# Fitting a helical minibinder to malate dehydrogenase

How can a small protein cover a stretch of greasy side chains while also suiting the charges and backbone groups around it? This site on a flowering-plant malate dehydrogenase poses that problem, with leucine, methionine and phenylalanine lying near arginine and lysine.

Target sequence: MAAKEPMRVLVTGAAGQIGYALVPMIARGVMLGADQPVILHMLDIEFAAEALKGVKMELIDAAFPLLKGVVATTDVVEACTGVNVAVMVGGFPRKEGMERKDVMTKNVSIYKAQASALEAHAAPNCKRFWLLPTQQTPMLSS

The starting binder has 63 residues and two helices: DEERREYIRAIRRYIRALKSLLKIFKDAGKDVGLSEEDRRNLRRLENQLREAEEALREEEAEQ

Modelled complex:
Amino acid sequence: MAAKEPMRVLVTGAAGQIGYALVPMIARGVMLGADQPVILHMLDIEFAAEALKGVKMELIDAAFPLLKGVVATTDVVEACTGVNVAVMVGGFPRKEGMERKDVMTKNVSIYKAQASALEAHAAPNCKRFWLLPTQQTPMLSS
Amino acid sequence: DEERREYIRAIRRYIRALKSLLKIFKDAGKDVGLSEEDRRNLRRLENQLREAEEALREEEAEQ
Repeated sequence: MAAKEPMRVLVTGAAGQIGYALVPMIARGVMLGADQPVILHMLDIEFAAEALKGVKMELIDAAFPLLKGVVATTDVVEACTGVNVAVMVGGFPRKEGMERKDVMTKNVSIYKAQASALEAHAAPNCKRFWLLPTQQTPMLSS
Repeated sequence: DEERREYIRAIRRYIRALKSLLKIFKDAGKDVGLSEEDRRNLRRLENQLREAEEALREEEAEQ
């Protein structure tokens, strides 16, 4: 038997438009390949907790053969623990009246907390993708 | 106006990251085969990219 160990993939903002598009594709192997089992870790804010539970239920109902588990949480430490790949997704204000400064300031605080949790709790050599509209990409490890 | 230049740089990083991620999914999709649902989800991501590119053009036009 040459079955690969599952890789833990974190998607933040998983109830948002980008995260929601990403998670079913990752679960089906469109990111890591048809022979790489995955366990999805999904993180979003507490206001999105019910939506996140809905996404989890949809993933389970789809019965993806490669999807070996789903963690849906609003706890950043739980979300980041043991992850091998992290896709960090932030909101992108488009046409509403939010000022540029407010977007970048709020996003930086959130992303620093996520980066800190990844540094402390992720698996060694965790690969990170930063889809964040921020002044500086949090780069704590390569 | 440093704030505005930082915002433009942030949008460009976001666009670059989203393009990189789309390439990863499209390349893997050649091996796995894209379902109808996958194509719809990729289109959603491409729409987000288009929105970010529009935002960038709007910011650059104010120069």

All structures and binding outcomes here come from prediction rather than experiment. Each variant is built on, and compared with, the best design so far. Substitutions are in the binder, and the residues they contact are the target's.

## The hydrophobic face and its borders

Is E3→Q + L45→F deleterious to binding? E3 hydrogen-bonds to the backbone of target K101, and L45 rests against I18, A21 and L22.

Yes, it is predicted to be strongly deleterious. Q3 has no stable partner, and F45 trades A21 for M25. The ring may fit poorly between the helices, though neither substitution is tested alone.

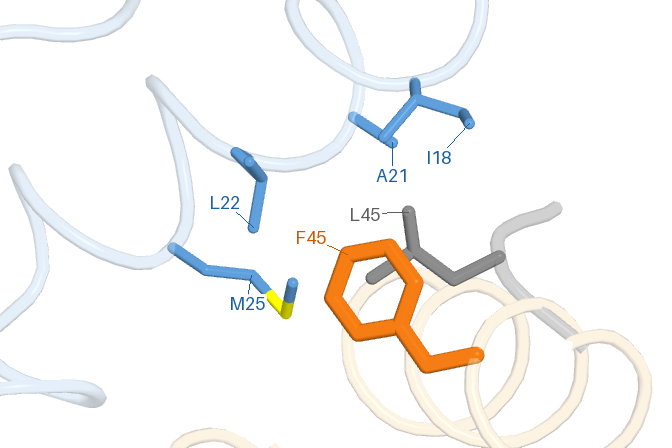
L45→F beside target I18, A21, L22 and M25, with the old side chain gray, the new one orange and target residues blue. Throughout, dashed lines are the polar contacts of just the one model drawn; a bond that most other predictions lack is treated as absent in the text.

If I order I11→Y + E51→L, should I expect better or worse binding? I11 touches target F92, while E51 only grazes R94.

Worse; predicted binding drops. Y11 keeps F92 and adds P93, and L51 makes no lasting contact. These contacts do not explain the loss.

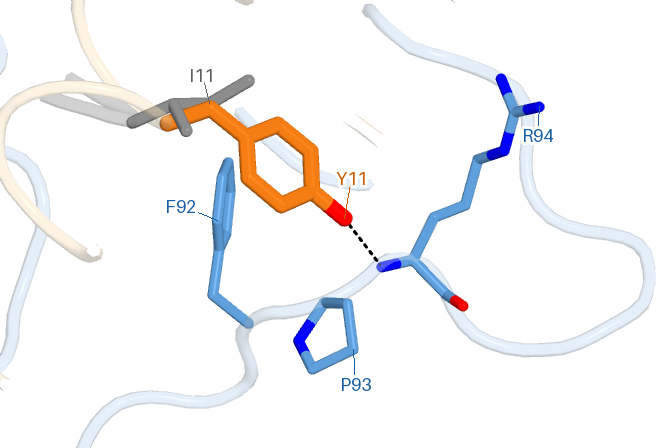
I11→Y near target F92, P93 and R94.

Is F25→L + N41→S + Q48→H expected to increase affinity? F25 nestles among target L22, M25, I26, V30 and M31. N41 touches A21 and M25, and Q48 meets I18 and hydrogen-bonds to Q17.

No; a decrease is expected. L25 loses L22 and I26, and H48 loses the hydrogen bond, although S41 gains one to the A21 backbone. The cost may lie in the combination.

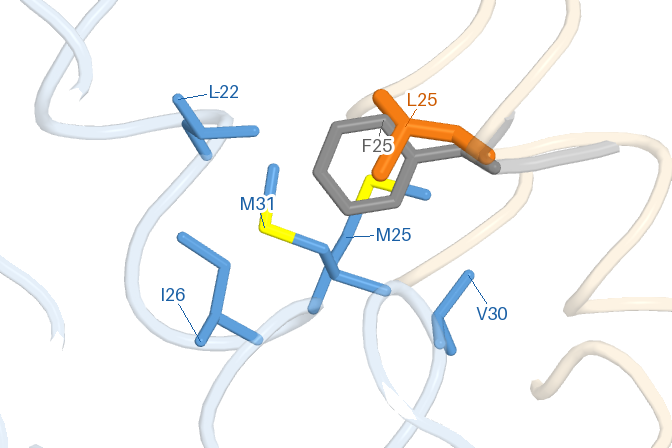
F25→L among target L22, M25, I26, V30 and M31.

How does Y14→I + E59→D bind compared with the best design so far? Y14 lies against target F92, L131 and L132, and E59 forms a salt bridge with R100.

It is predicted to bind far more weakly. No reliable bound arrangement emerges, so the reason is conjecture: branched isoleucine may fail to span the surface a ring covers.

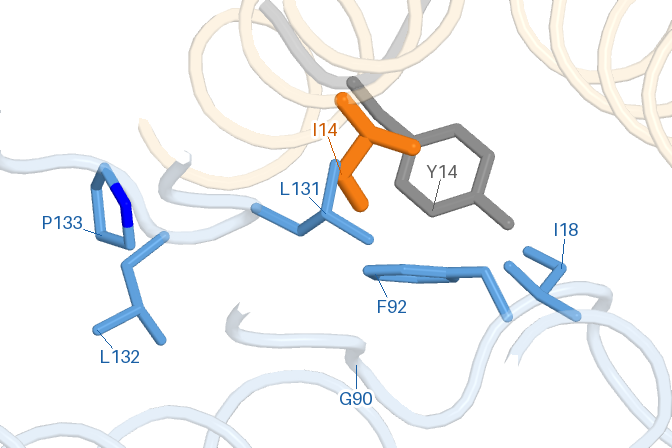
Y14→I with target F92, L131 and L132.

What is the expected outcome of E3→A + F25→V + E59→D? E3 bonds to the backbone of target K101, F25 fills the patch around M25, and E59 pairs with R100.

Binding is likely comparable. A3 lets go of K101, V25 touches only M25, and D59 keeps the salt bridge. Binder L34 now reaches target V30, which may offset the smaller side chain.

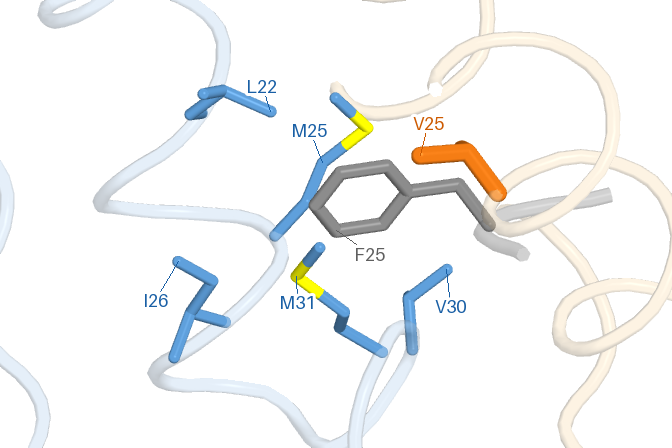
F25→V among target L22, M25, I26, V30 and M31.

Is F25→L + Q48→E deleterious? F25 contacts the patch that includes target I26, and Q48 hydrogen-bonds to Q17.

No, it is predicted to be neutral. L25 keeps all of the patch except I26, and E48 touches I18 but loses the Q17 bond. A new bond from binder R13 to the backbone of target T134 may compensate.

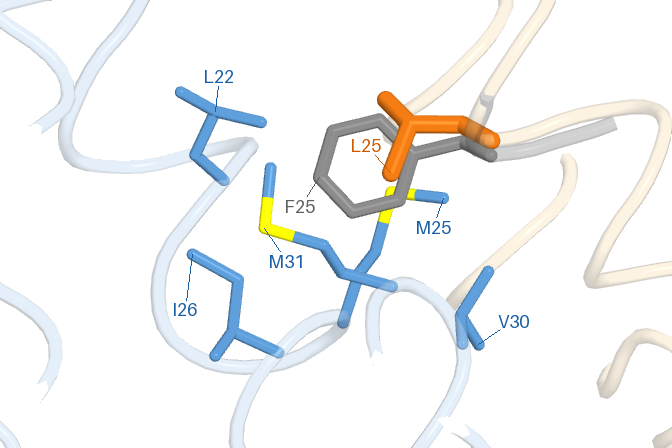
F25→L beside target L22, M25, I26, V30 and M31.

Would R4→K + Q48→E bind better or worse if I ordered it? R4 sits against the similarly charged target R100, and Q48 contacts Q17 and I18.

Neither; predicted binding is about the same. K4 leaves a positive charge beside R100, and E48 retains I18. The hydrogen bond to Q17 appears dispensable.

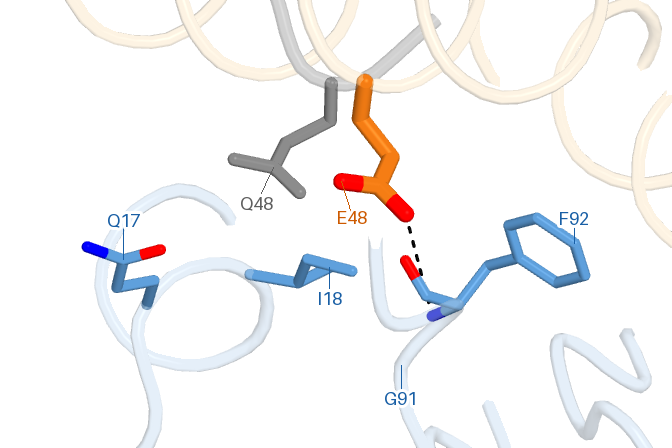
Q48→E near target Q17 and I18.

Is D38→S + E59→F expected to raise affinity? D38 forms a salt bridge with target R28, as E59 does with R100.

No; a decrease is expected. S38 touches M25 and F59 touches M98, but both bridges vanish, as does the bond from binder G33 to target R28. Binder E37 pairs with R28 instead, apparently too little to replace the lost charge pairing.

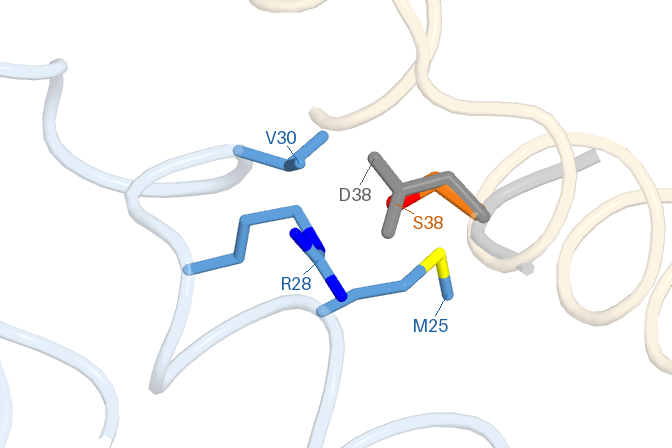
D38→S near target M25, R28 and V30.

## The target strand and neighboring helix

How does E6→S + Y14→I compare with the best design so far? E6 only brushes target M104 and Q135, while Y14 covers F92, L131 and L132.

It binds much more weakly in the prediction. The binder shifts, S6 has no stable contact, and I14 retains only L132. Both variants carrying Y14→I fare very poorly, which suggests the ring helps seat the binder.

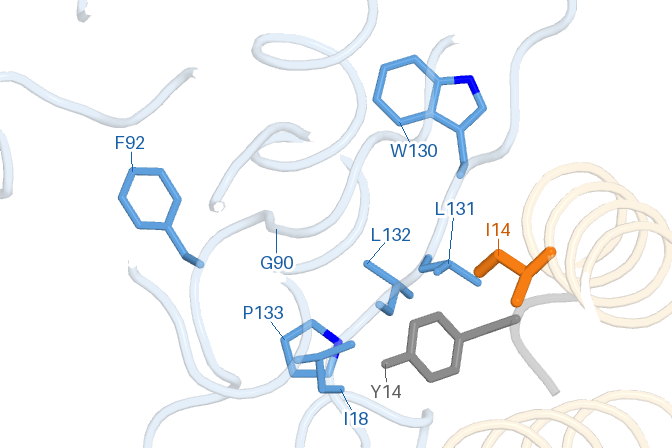
Y14→I with target F92, W130, L131 and L132.

What outcome is expected for Y14→F + F25→L + S35→T? Y14 spans target F92, L131 and L132, F25 occupies the M25 patch, and loop residue S35 skims R28.

Binding is likely comparable. F14 contacts I18, F92 and L131, L25 contacts L22, V30 and M31, and T35 leans on R28. Position 14 seems to need its ring more than its hydroxyl.

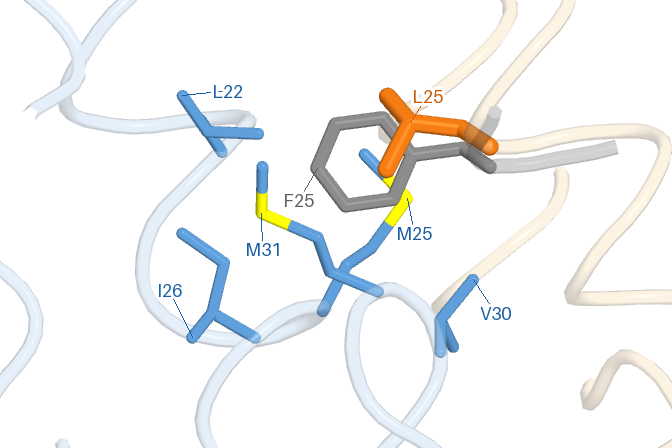
F25→L with target L22, M25, I26, V30 and M31.

Is S20→E + R44→T deleterious? S20, on the first helix, has no stable partner, and R44, on the second, touches target A21.

No; it is predicted to be advantageous, and both substitutions are carried forward. E20 forms a salt bridge with K127 and lies against F129, while T44 touches Q17 and A21. The new charge pair is a plausible cause, but either substitution could contribute.

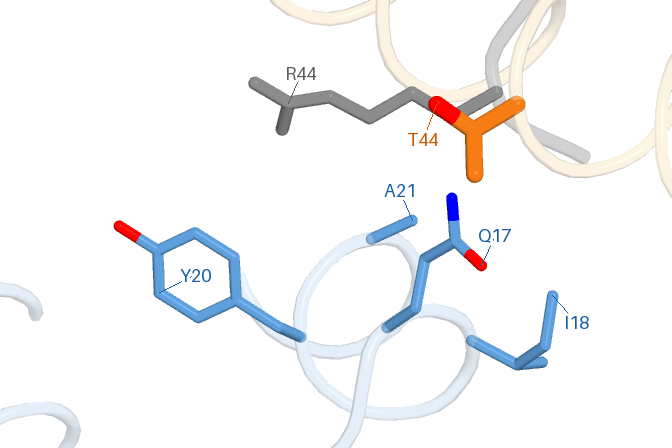
R44→T near target Q17, I18, Y20 and A21.

If I order I11→L + R13→S + A17→T, should I expect better or worse binding? In the updated design, I11 lacks a stable contact, R13 bonds to the backbone of target T134 and Q135, and A17 scarcely reaches W130 and L131.

Better; predicted binding improves, and all three are carried forward. L11 meets F92, and S13 gives up the arginine's bonds. T17 lies along F129, W130 and L131 and hydrogen-bonds to the W130 backbone. Threonine's methyl and hydroxyl may suit a strand offering both greasy and polar partners, though its effect is not isolated.

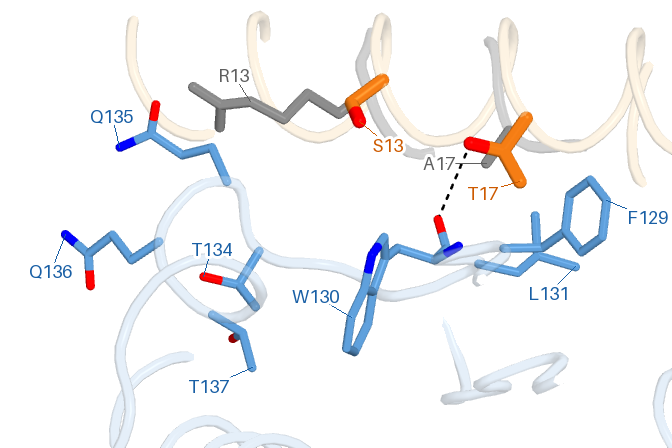
A17→T and R13→S beside target F129, W130, L131, T134 and Q135.

## The methionine patch and central groove

Is F25→L + V32→I + D38→E expected to increase affinity? F25 fills the patch around target M25, V32 touches A34, and D38 pairs with R28.

No; a large decrease is expected. L25 loses L22 and I26, I32 moves onto R28 and V30, and E38 keeps the bridge. Since F25→L is tolerated in some earlier variants, crowding near R28 may contribute.

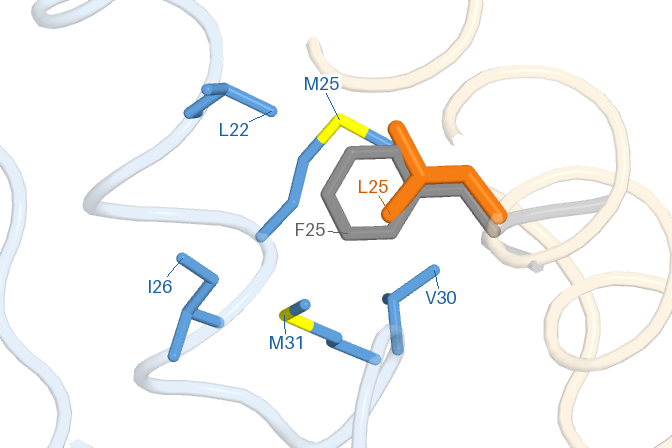
F25→L against target L22, M25, I26, V30 and M31.

How does A10→R + F25→Y bind relative to the best design so far? A10 touches target T134, and F25 sits in the methionine patch.

It is modelled as binding far more weakly. R10 leaves T134 and bonds to the R94 backbone, Y25 keeps the phenylalanine's partners, and binder T17 loses target F129. A bulky arginine or a hydroxyl in greasy surroundings could be responsible.

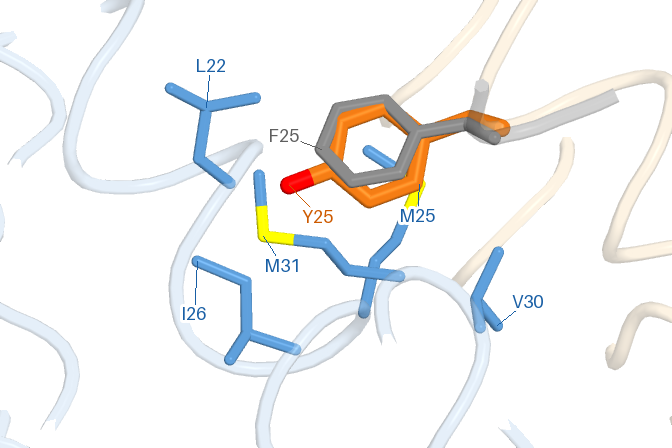
F25→Y among target L22, M25, I26, V30 and M31.

What is the expected outcome of R9→H + N41→L? R9 touches target Q135, and N41 touches A21 and M25.

Binding is likely impaired. H9 loses its contact, while L41 adds I18 and L22. The binder shifts, separating its Y14 from target F92 and its T17 from target L131, so local gains may come at the expense of the first helix.

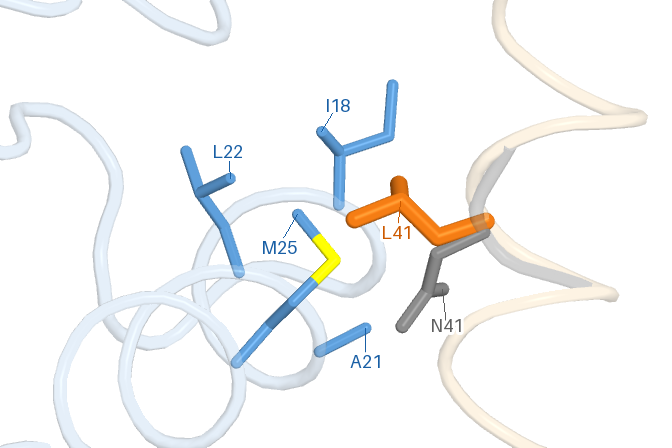
N41→L near target I18, A21, L22 and M25, with the old binder laid onto the new pose.

Is L18→K + G33→H deleterious? L18 rests on target L131, and the backbone of loop residue G33 hydrogen-bonds to R28.

Yes, it is predicted to be severely deleterious, and the binder cannot be placed with confidence. Burying a charge against leucine could be costly, as could losing glycine's flexibility in the loop.

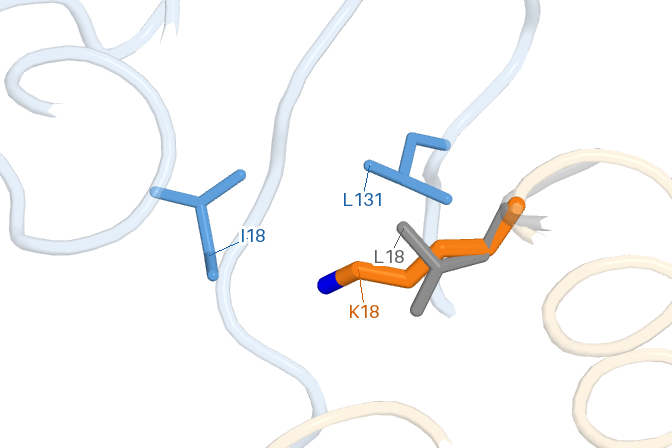
L18→K near target I18 and L131, with the variant laid onto the earlier design's pose.

Would L11→F + F25→Y bind better or worse if I ordered it? L11 touches target F92, and F25 contacts the patch that includes I26.

Much worse; predicted binding drops sharply. F11 keeps F92 and adds R100, while Y25 loses I26. Both a ring at 11 and tyrosine at 25 appear in earlier losing variants, so either may fit poorly.

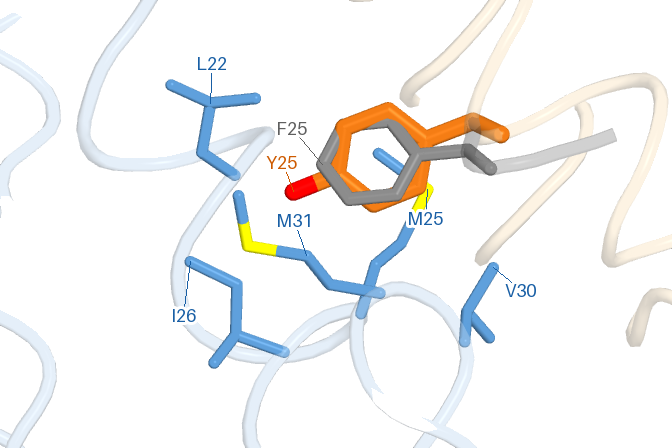
F25→Y beside target L22, M25, I26, V30 and M31.

## The whole interface

The best design overall carries I11→L + R13→S + A17→T + S20→E + R44→T and is predicted to bind far better than the start.

Its sequence: DEERREYIRALRSYIRTLKELLKIFKDAGKDVGLSEEDRRNLRTLENQLREAEEALREEEAEQ

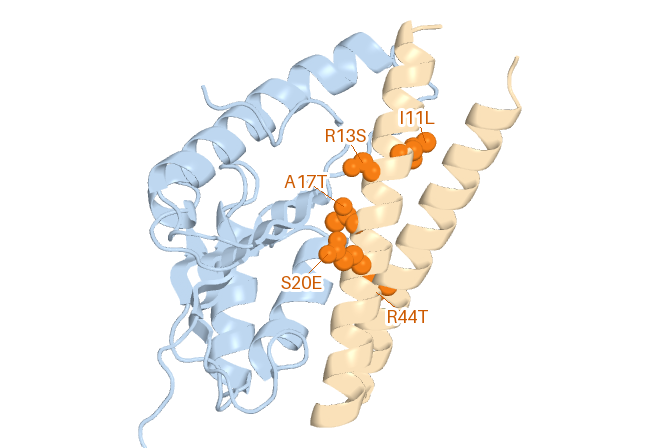
The final complex, with the target pale blue, the binder pale orange and side chains that differ from the start as orange spheres.

The predictions favor a largely hydrophobic first helix: an aromatic ring at binder position 14, leucines at 11 and 18 against target F92 and L131, and a nonpolar residue at 25, where phenylalanine covers the methionine patch and smaller residues are sometimes tolerated. Along the target strand they favor threonine at 17 and glutamate at 20, although both arrive with other substitutions and the bridge to target K127 is absent from the final model. On the second helix, they favor threonine at 44, leucine at 45, and acids at 38 and 59 facing target R28 and R100.

With the caution that every variant combines substitutions, the predictions argue against isoleucine at 14, tyrosine at 25, rings at 11 or 45, lysine at 18, and removing the acids at 38 and 59 together.